Substitutions in a nanobody designed against a DUF3240 protein

The target was a DUF3240 domain-containing protein from a Rhodocyclaceae bacterium.

Target sequence: MSSTRHNACLKLILPSALEEQVIDHLLRHPEGVGPFLAYRADGHGRPGSIASSGEQVRGRAARVVVEIQLDAGRAPALVAGLKAELPNADIAWWLTPLMDSGDFS

Starting nanobody, numbered sequentially rather than by an antibody scheme: QVQLVESGGGLVQAGGSLRLSCAASGSILNMYYTGWYRQAPGKQRELVAAINSGGKTTYADSVKGRFTISRDNAKNTVYLQMNSLKPGDTAVYYCNLWIERGFLFVLYWGQGTQVTVSS

The predicted pose of the binder on its target:
């Protein structure tokens, strides 16, 4: 049985308003993309990233983090495609090696 | 595990119709996003149609107006109704399915079903 274990993890940090569009992009471009999840986080320390008046009053930015297991070789194309669809969007990203993964099934 | 089983492929004359089914079996919580892709010999696999959990559909330009995707959540099955078939629709058709499993969205592919449209 061939393994479908991916060797990298791409993290995207994005404004909550962009969650649906970013996730839809992933769903439409499945080649080389593995399991992913999304969760909320509060952003700190970047004044220019605070966009809404509610966020500016609290000094925090509501963010969604999308964590994607994927083939490392496909990450540049995926990032480029997201940038093309969402130019100038307030999205940060990291790519890290994934040493191992699994589940208890 | 989850298995996807495509059915409904075959040989059909141009102008004819086929209905493809993709049934998901195994341990699944829900179907999140599913679609049909096709691959002709020597070509890359291309999206044909997709449907999300809210029922929103997406179609390749080449099949709009002729193909319809639908889903039956009670049966964990997705369908592709293909009308007005053309020889250019000849390909292996694959379904895929994103599901929630262990709080992740995980992708499964079927093994494919052949559609051949004769002139």
């Amino acid at each position: 049985m061939s393994s479908t274990r991916h060797n990298a993890c791409l993290k995207l940090i994005l404004p909550s308003a962009l969650e649906e569009q970013v996730i839809d992009h992933l769903l439409r471009h499945p080649e080389g993309v593995g399991p992913f999840l999304a969760y909320r986080a509060d952003g700190h320390g970047r004044p220019g990233s605070i966009a809404s008046s509610g966020e500016q009053v609290r000094g925090r930015a509501a963010r969604v983090v999308v964590e994607i297991q994927l083939d490392a070789g496909r990450a540049p194309a995926l990032v480029a495609g997201l940038k093309a669809e969402l130019p100038n969007a307030d999205i940060a990203w990291w790519l890290t090696p994934l040493m191992d993964s699994g589940d208890f099934s | 595990q989850v298995q996807l089983v495509e059915s409904g492929g075959g040989l059909v004359q141009a102008g004819g119709s086929l209905r493809l089914s993709c049934a998901a079996s195994g341990s699944i919580l829900n179907m999140y996003y599913t679609g049909w892709y096709r691959q002709a010999p020597g070509k890359q696999r291309e999206l044909v149609a997709a449907i999300n959990s809210g029922g929103k559909t997406t179609y390749a330009d080449s099949v709009k107006g002729r193909f319809t995707i639908s889903r039956d959540n009670a049966k964990n099955t997705v369908y592709l109704q293909m009308n007005s078939l053309k020889p250019g629709d000849t390909a292996v058709y694959y379904c895929n399915l994103w599901i929630e499993r262990g709080f992740l969205f995980v992708l499964y592919w079927g093994q494919g079903t052949q559609v051949t449209v004769s002139s």

Every structure and effect on binding described here came from computation, not experiment.

In round 1, predicted affinity following Y32F and Y33R turned out lower than that of the starting design, the first reference. Both tyrosines, in the binder's CDR1 loop, had rested against Leu27 on a target helix. The variant could not be placed reliably, and neither substitution could be blamed alone.

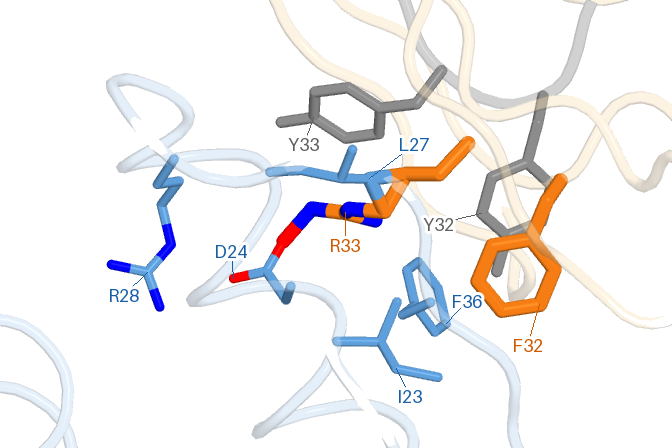
Y32F and Y33R near target Ile23, Leu27 and Arg28, with old side chains gray, new ones orange and target residues blue. Only one of the repeated predictions is pictured each time, with dashes for its possible hydrogen bonds; the description keeps to bonds found in a majority of the models.

Carrying Y33R and F105Y, the modelled complex in round 2 appeared less stable than the reference. Phe105, in CDR3, had lain against Phe36 on a target strand, with a hydrogen bond joining their backbones. Again, no dependable structure emerged to explain the loss.

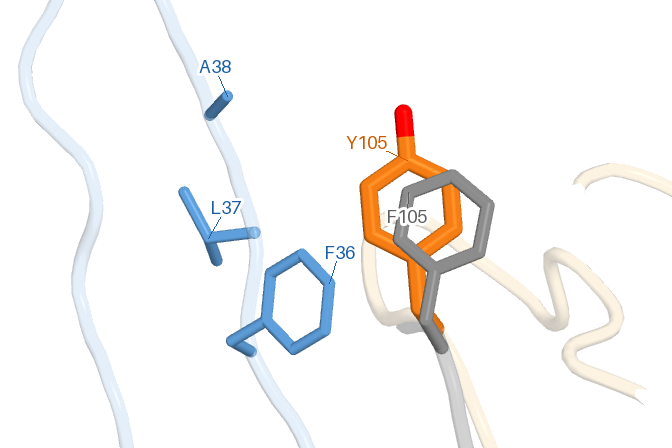
F105Y beside target Phe36, Leu37 and Ala38.

In round 3, F103R in CDR3 produced tighter predicted binding. The phenylalanine had only grazed target Leu37. Arginine formed a salt bridge with target Glu19, packed against target Ala38 and hydrogen-bonded to its backbone. A long, positive side chain plausibly suited this strand with an acidic neighbor. This variant became the reference.

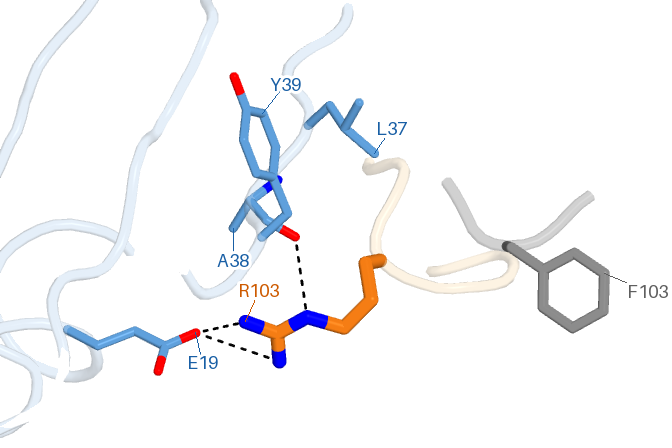
F103R near target Glu19, Leu37 and Ala38, with the old binder laid onto the new pose.

Round 4 combined Y33Q and R103M, a change computed to reduce affinity sharply. It removed both the ring that met target Leu27 and the charge that paired with target Glu19. Either loss could have mattered, but the variant gave no trustworthy structure to inspect.

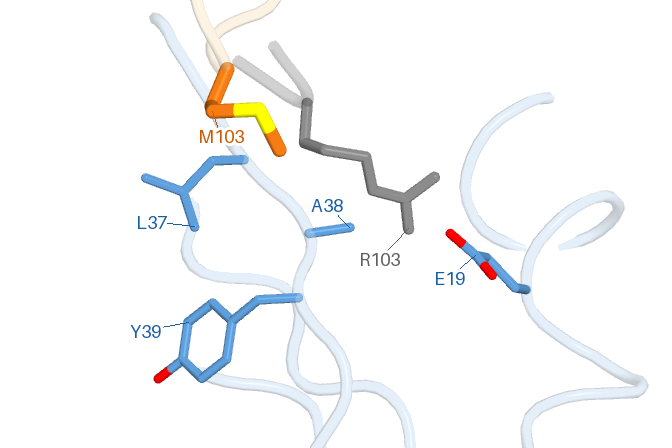
R103M near target Glu19, Leu37 and Ala38.

The F105I variant of round 5 showed reduced predicted binding. Isoleucine kept the backbone bond and packing with target Phe36 but lost target Ile23, which the ring had reached since round 3. Among other shifts, binder Arg103 lost its salt bridge. A branched side chain seemed a poor replacement for a broad ring.

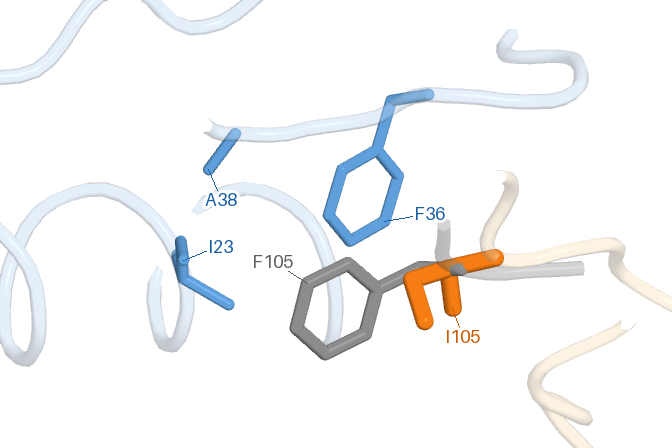
F105I beside target Ile23, Phe36 and Ala38.

Round 6 flagged F105S as a predicted affinity loss. The small, polar serine kept and lost the same contacts as isoleucine. Because a backbone hydrogen bond needs no particular side chain, its survival said little about how well the residue fitted.

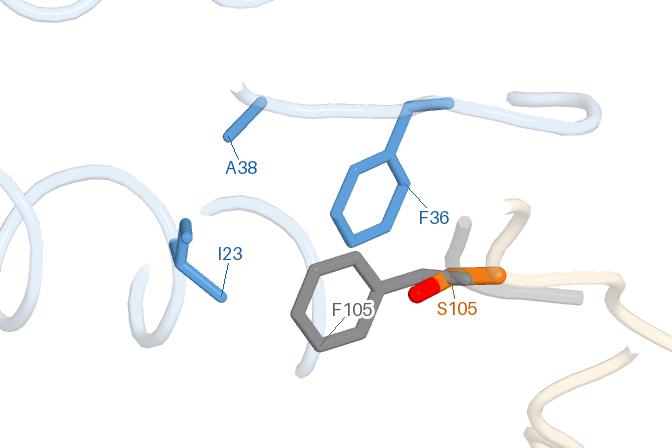
F105S beside target Ile23, Phe36 and Ala38.

In round 7, predicted affinity following L107N turned out much higher. This CDR3 leucine had leaned on Pro30 in a target loop, whereas asparagine hydrogen-bonded to the backbone of target Val33. Binder Asn96 now met target Pro30, and binder Val106 met target Pro35. A small amide probably suited the loop's exposed backbone. Although the binder lost the Arg103 salt bridge and the Phe105 contact with target Ile23, this became the reference.

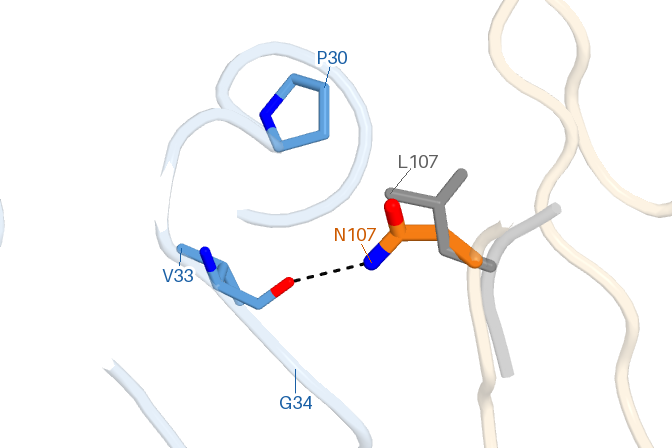
L107N beside target Pro30, Val33 and Gly34.

With F105Y in round 8, the modelled complex appeared about as stable as the reference, which was retained. Tyrosine preserved the ring and both interactions with target Phe36, and also reached target Ile23. The salt bridge from binder Arg103 returned without any net benefit.

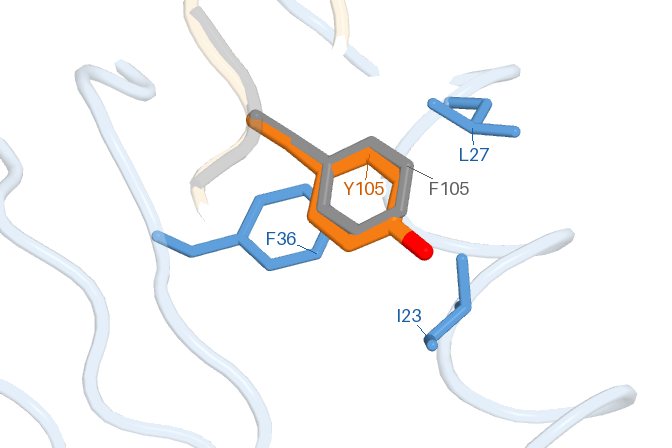
F105Y among target Ile23, Leu27 and Phe36.

In round 9, I99L produced roughly equivalent predicted binding and was not kept. Neither isomer made steady contact with the target from this CDR3 position. Binder Arg103 again regained its salt bridge, suggesting that this contact alone was a poor guide to the outcome.

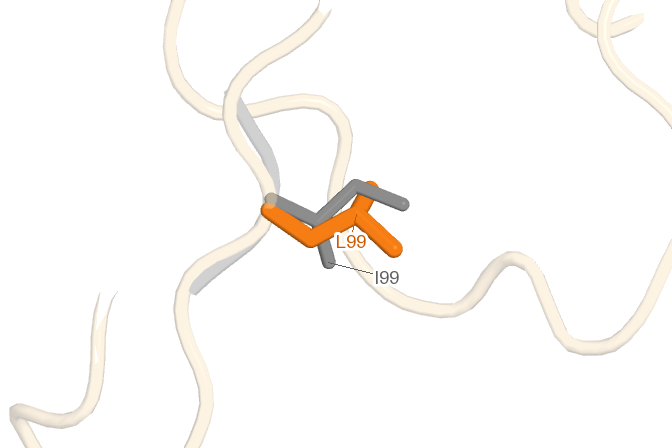
I99L, with no target residue close enough to draw.

Round 10 brought Y33V, a change predicted to reduce affinity greatly. Tyrosine had packed against target Leu27, which valine scarcely reached. The shorter side chain presumably left that hydrophobic surface poorly covered, and renewed contact between binder Phe105 and target Ile23 did not compensate.

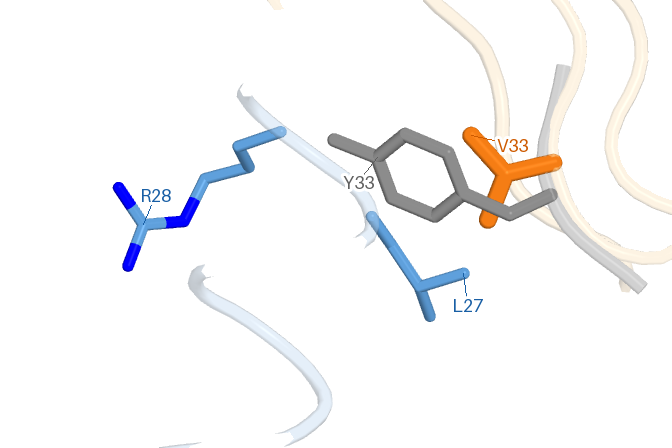
Y33V beside target Leu27 and Arg28.

The round 11 variant, Y33R with F105Y, showed reduced predicted binding. Binder Arg33 packed against target Leu27 and Arg28 and hydrogen-bonded to the Leu27 backbone. Binder Tyr105 held target Phe36 as before, while binder Val106 left target Pro35. Since F105Y alone had been neutral, arginine was the likelier cause, despite its added contacts.

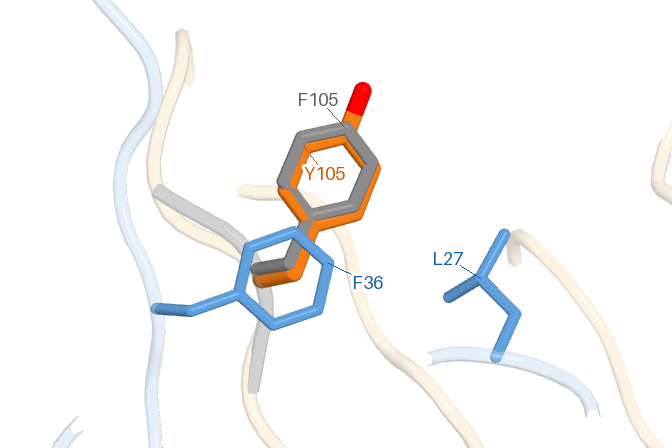
F105Y beside target Leu27 and Phe36.

Round 12 flagged Y33R with L104I as a predicted loss of affinity. Binder Arg33 made the same contacts as in round 11. In CDR3, Leu104 had rested on target Leu37, but isoleucine, which branches nearer the backbone, only brushed that strand. The costs of the two substitutions could not be separated.

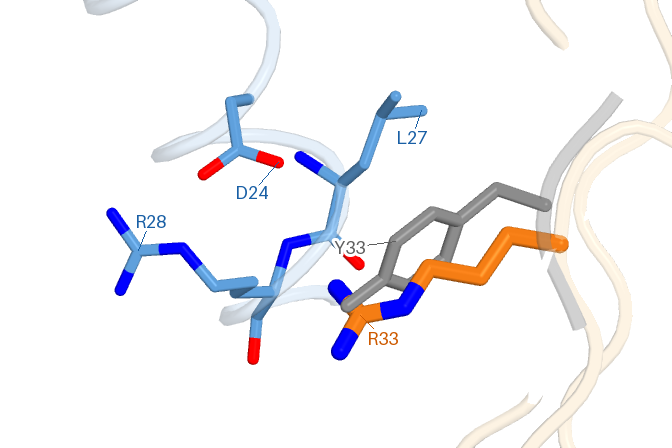
Y33R near target Asp24, Leu27 and Arg28.

In round 13, computed affinity following W98G turned out far lower. This CDR3 tryptophan had spanned target Leu27, Pro30, Val33 and Phe36 and hydrogen-bonded to the Leu27 backbone. Glycine kept almost none of this, and binder Asn107 lost its bond to target Val33. The large indole probably filled the center of the interface and supported its neighbors.

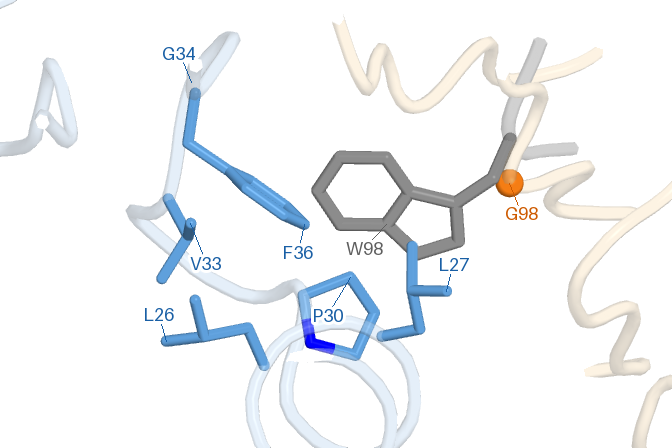
W98G among target Leu27, Pro30, Val33 and Phe36.

Carrying F105V, the modelled complex in round 14 appeared less stable than the reference. Valine retained the packing and backbone bond with target Phe36, so the contacts did not explain the loss. The result nevertheless fitted a preference for an aromatic ring here.

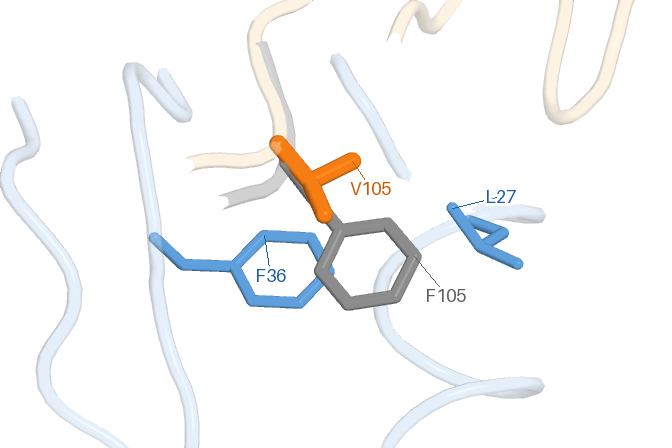
F105V beside target Leu27 and Phe36.

In round 15, Y32A with Y33R produced tighter predicted binding, and the variant became the reference. Binder Ala32 largely gave up target Leu27, while Arg33 bonded to that residue's backbone and packed against it and target Arg28. Binder Arg103 regained its contacts with target Glu19 and Ala38. Every earlier Y33R variant had kept a ring at binder position 32, so a small neighbor may have let the loops settle better. That remained an inference, since neither substitution was tested alone.

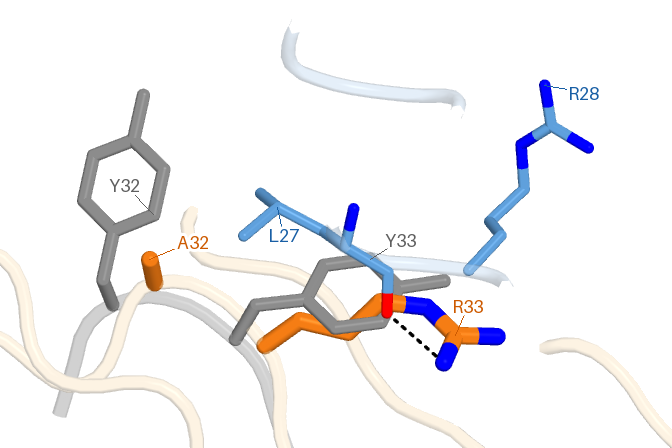
Y32A and Y33R beside target Leu27 and Arg28.

Round 16 applied F105Y to this reference, and the change was predicted to be about neutral for affinity. Both rings touched target Ile23, Leu27 and Phe36, and the backbone bond persisted. The hydroxyl apparently added little, and phenylalanine stayed.

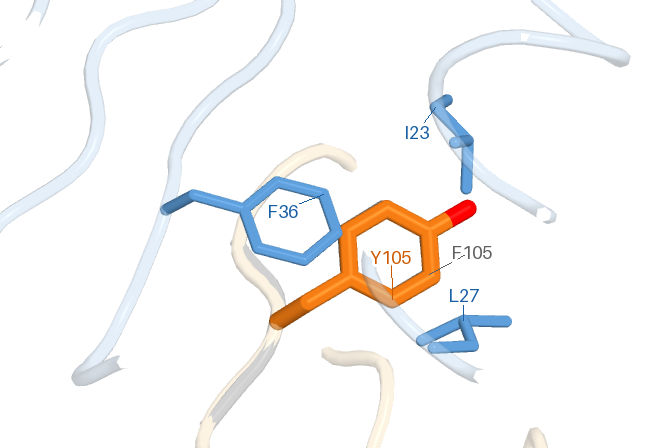
F105Y among target Ile23, Leu27 and Phe36.

The N107E variant of round 17 showed greatly reduced predicted binding. Asparagine had by now hydrogen-bonded to the backbones of both target Pro30 and Val33, whereas glutamate merely lay against Pro30. An amide can donate hydrogen bonds to backbone carbonyls and a carboxylate cannot, which likely explained the difference.

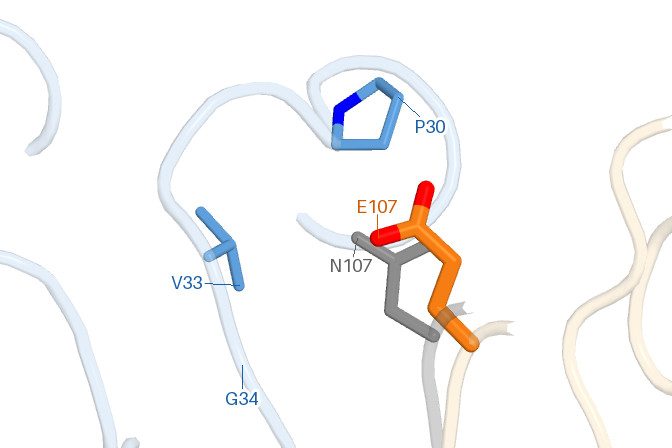
N107E beside target Pro30, Val33 and Gly34.

Round 18 flagged R103S as a predicted affinity loss. Serine lost the salt bridge to target Glu19 and the hydrogen bonds to target Ala38, and only skimmed the strand. It seemed to lack both the reach and the charge of arginine.

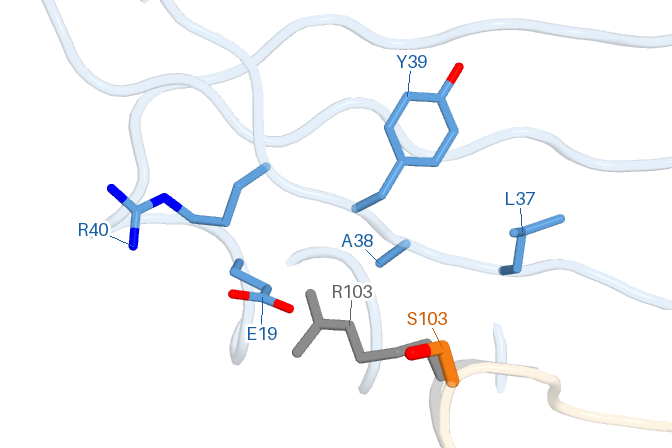
R103S near target Glu19, Leu37 and Ala38.

The best design overall came from round 15 and carried Y32A, Y33R, F103R and L107N. It was predicted to bind far better than the starting nanobody, with a confidently modelled interface.

Final sequence: QVQLVESGGGLVQAGGSLRLSCAASGSILNMARTGWYRQAPGKQRELVAAINSGGKTTYADSVKGRFTISRDNAKNTVYLQMNSLKPGDTAVYYCNLWIERGRLFVNYWGQGTQVTVSS

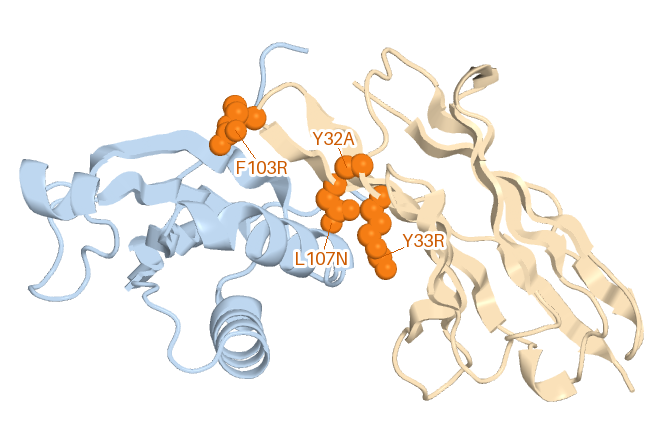
The final complex, with the target pale blue, the binder pale orange and side chains that differ from the start as orange spheres.

Taken together, the predictions favored a binder that covered the hydrophobic patch around target Leu27 and Phe36 with rings, namely Trp98 and either phenylalanine or tyrosine at 105. Around these they favored polar partners, with binder Asn107 bonding to the target's loop backbone and Arg103 reaching target Glu19 and Ala38. At binder position 33 they favored a side chain large enough to cover target Leu27, either tyrosine or, alongside Ala32, arginine. Binder Leu104 covered target Leu37, while the framework placed Tyr37 and Trp109 on target Pro30 and paired Arg45 with target Glu31, although none of these four was tested individually.

The predictions argued against glycine at binder position 98, valine at 33, glutamate at 107, serine at 103 and non-aromatic residues at 105. They also disfavored every tested design that placed Arg33 next to an aromatic residue at 32.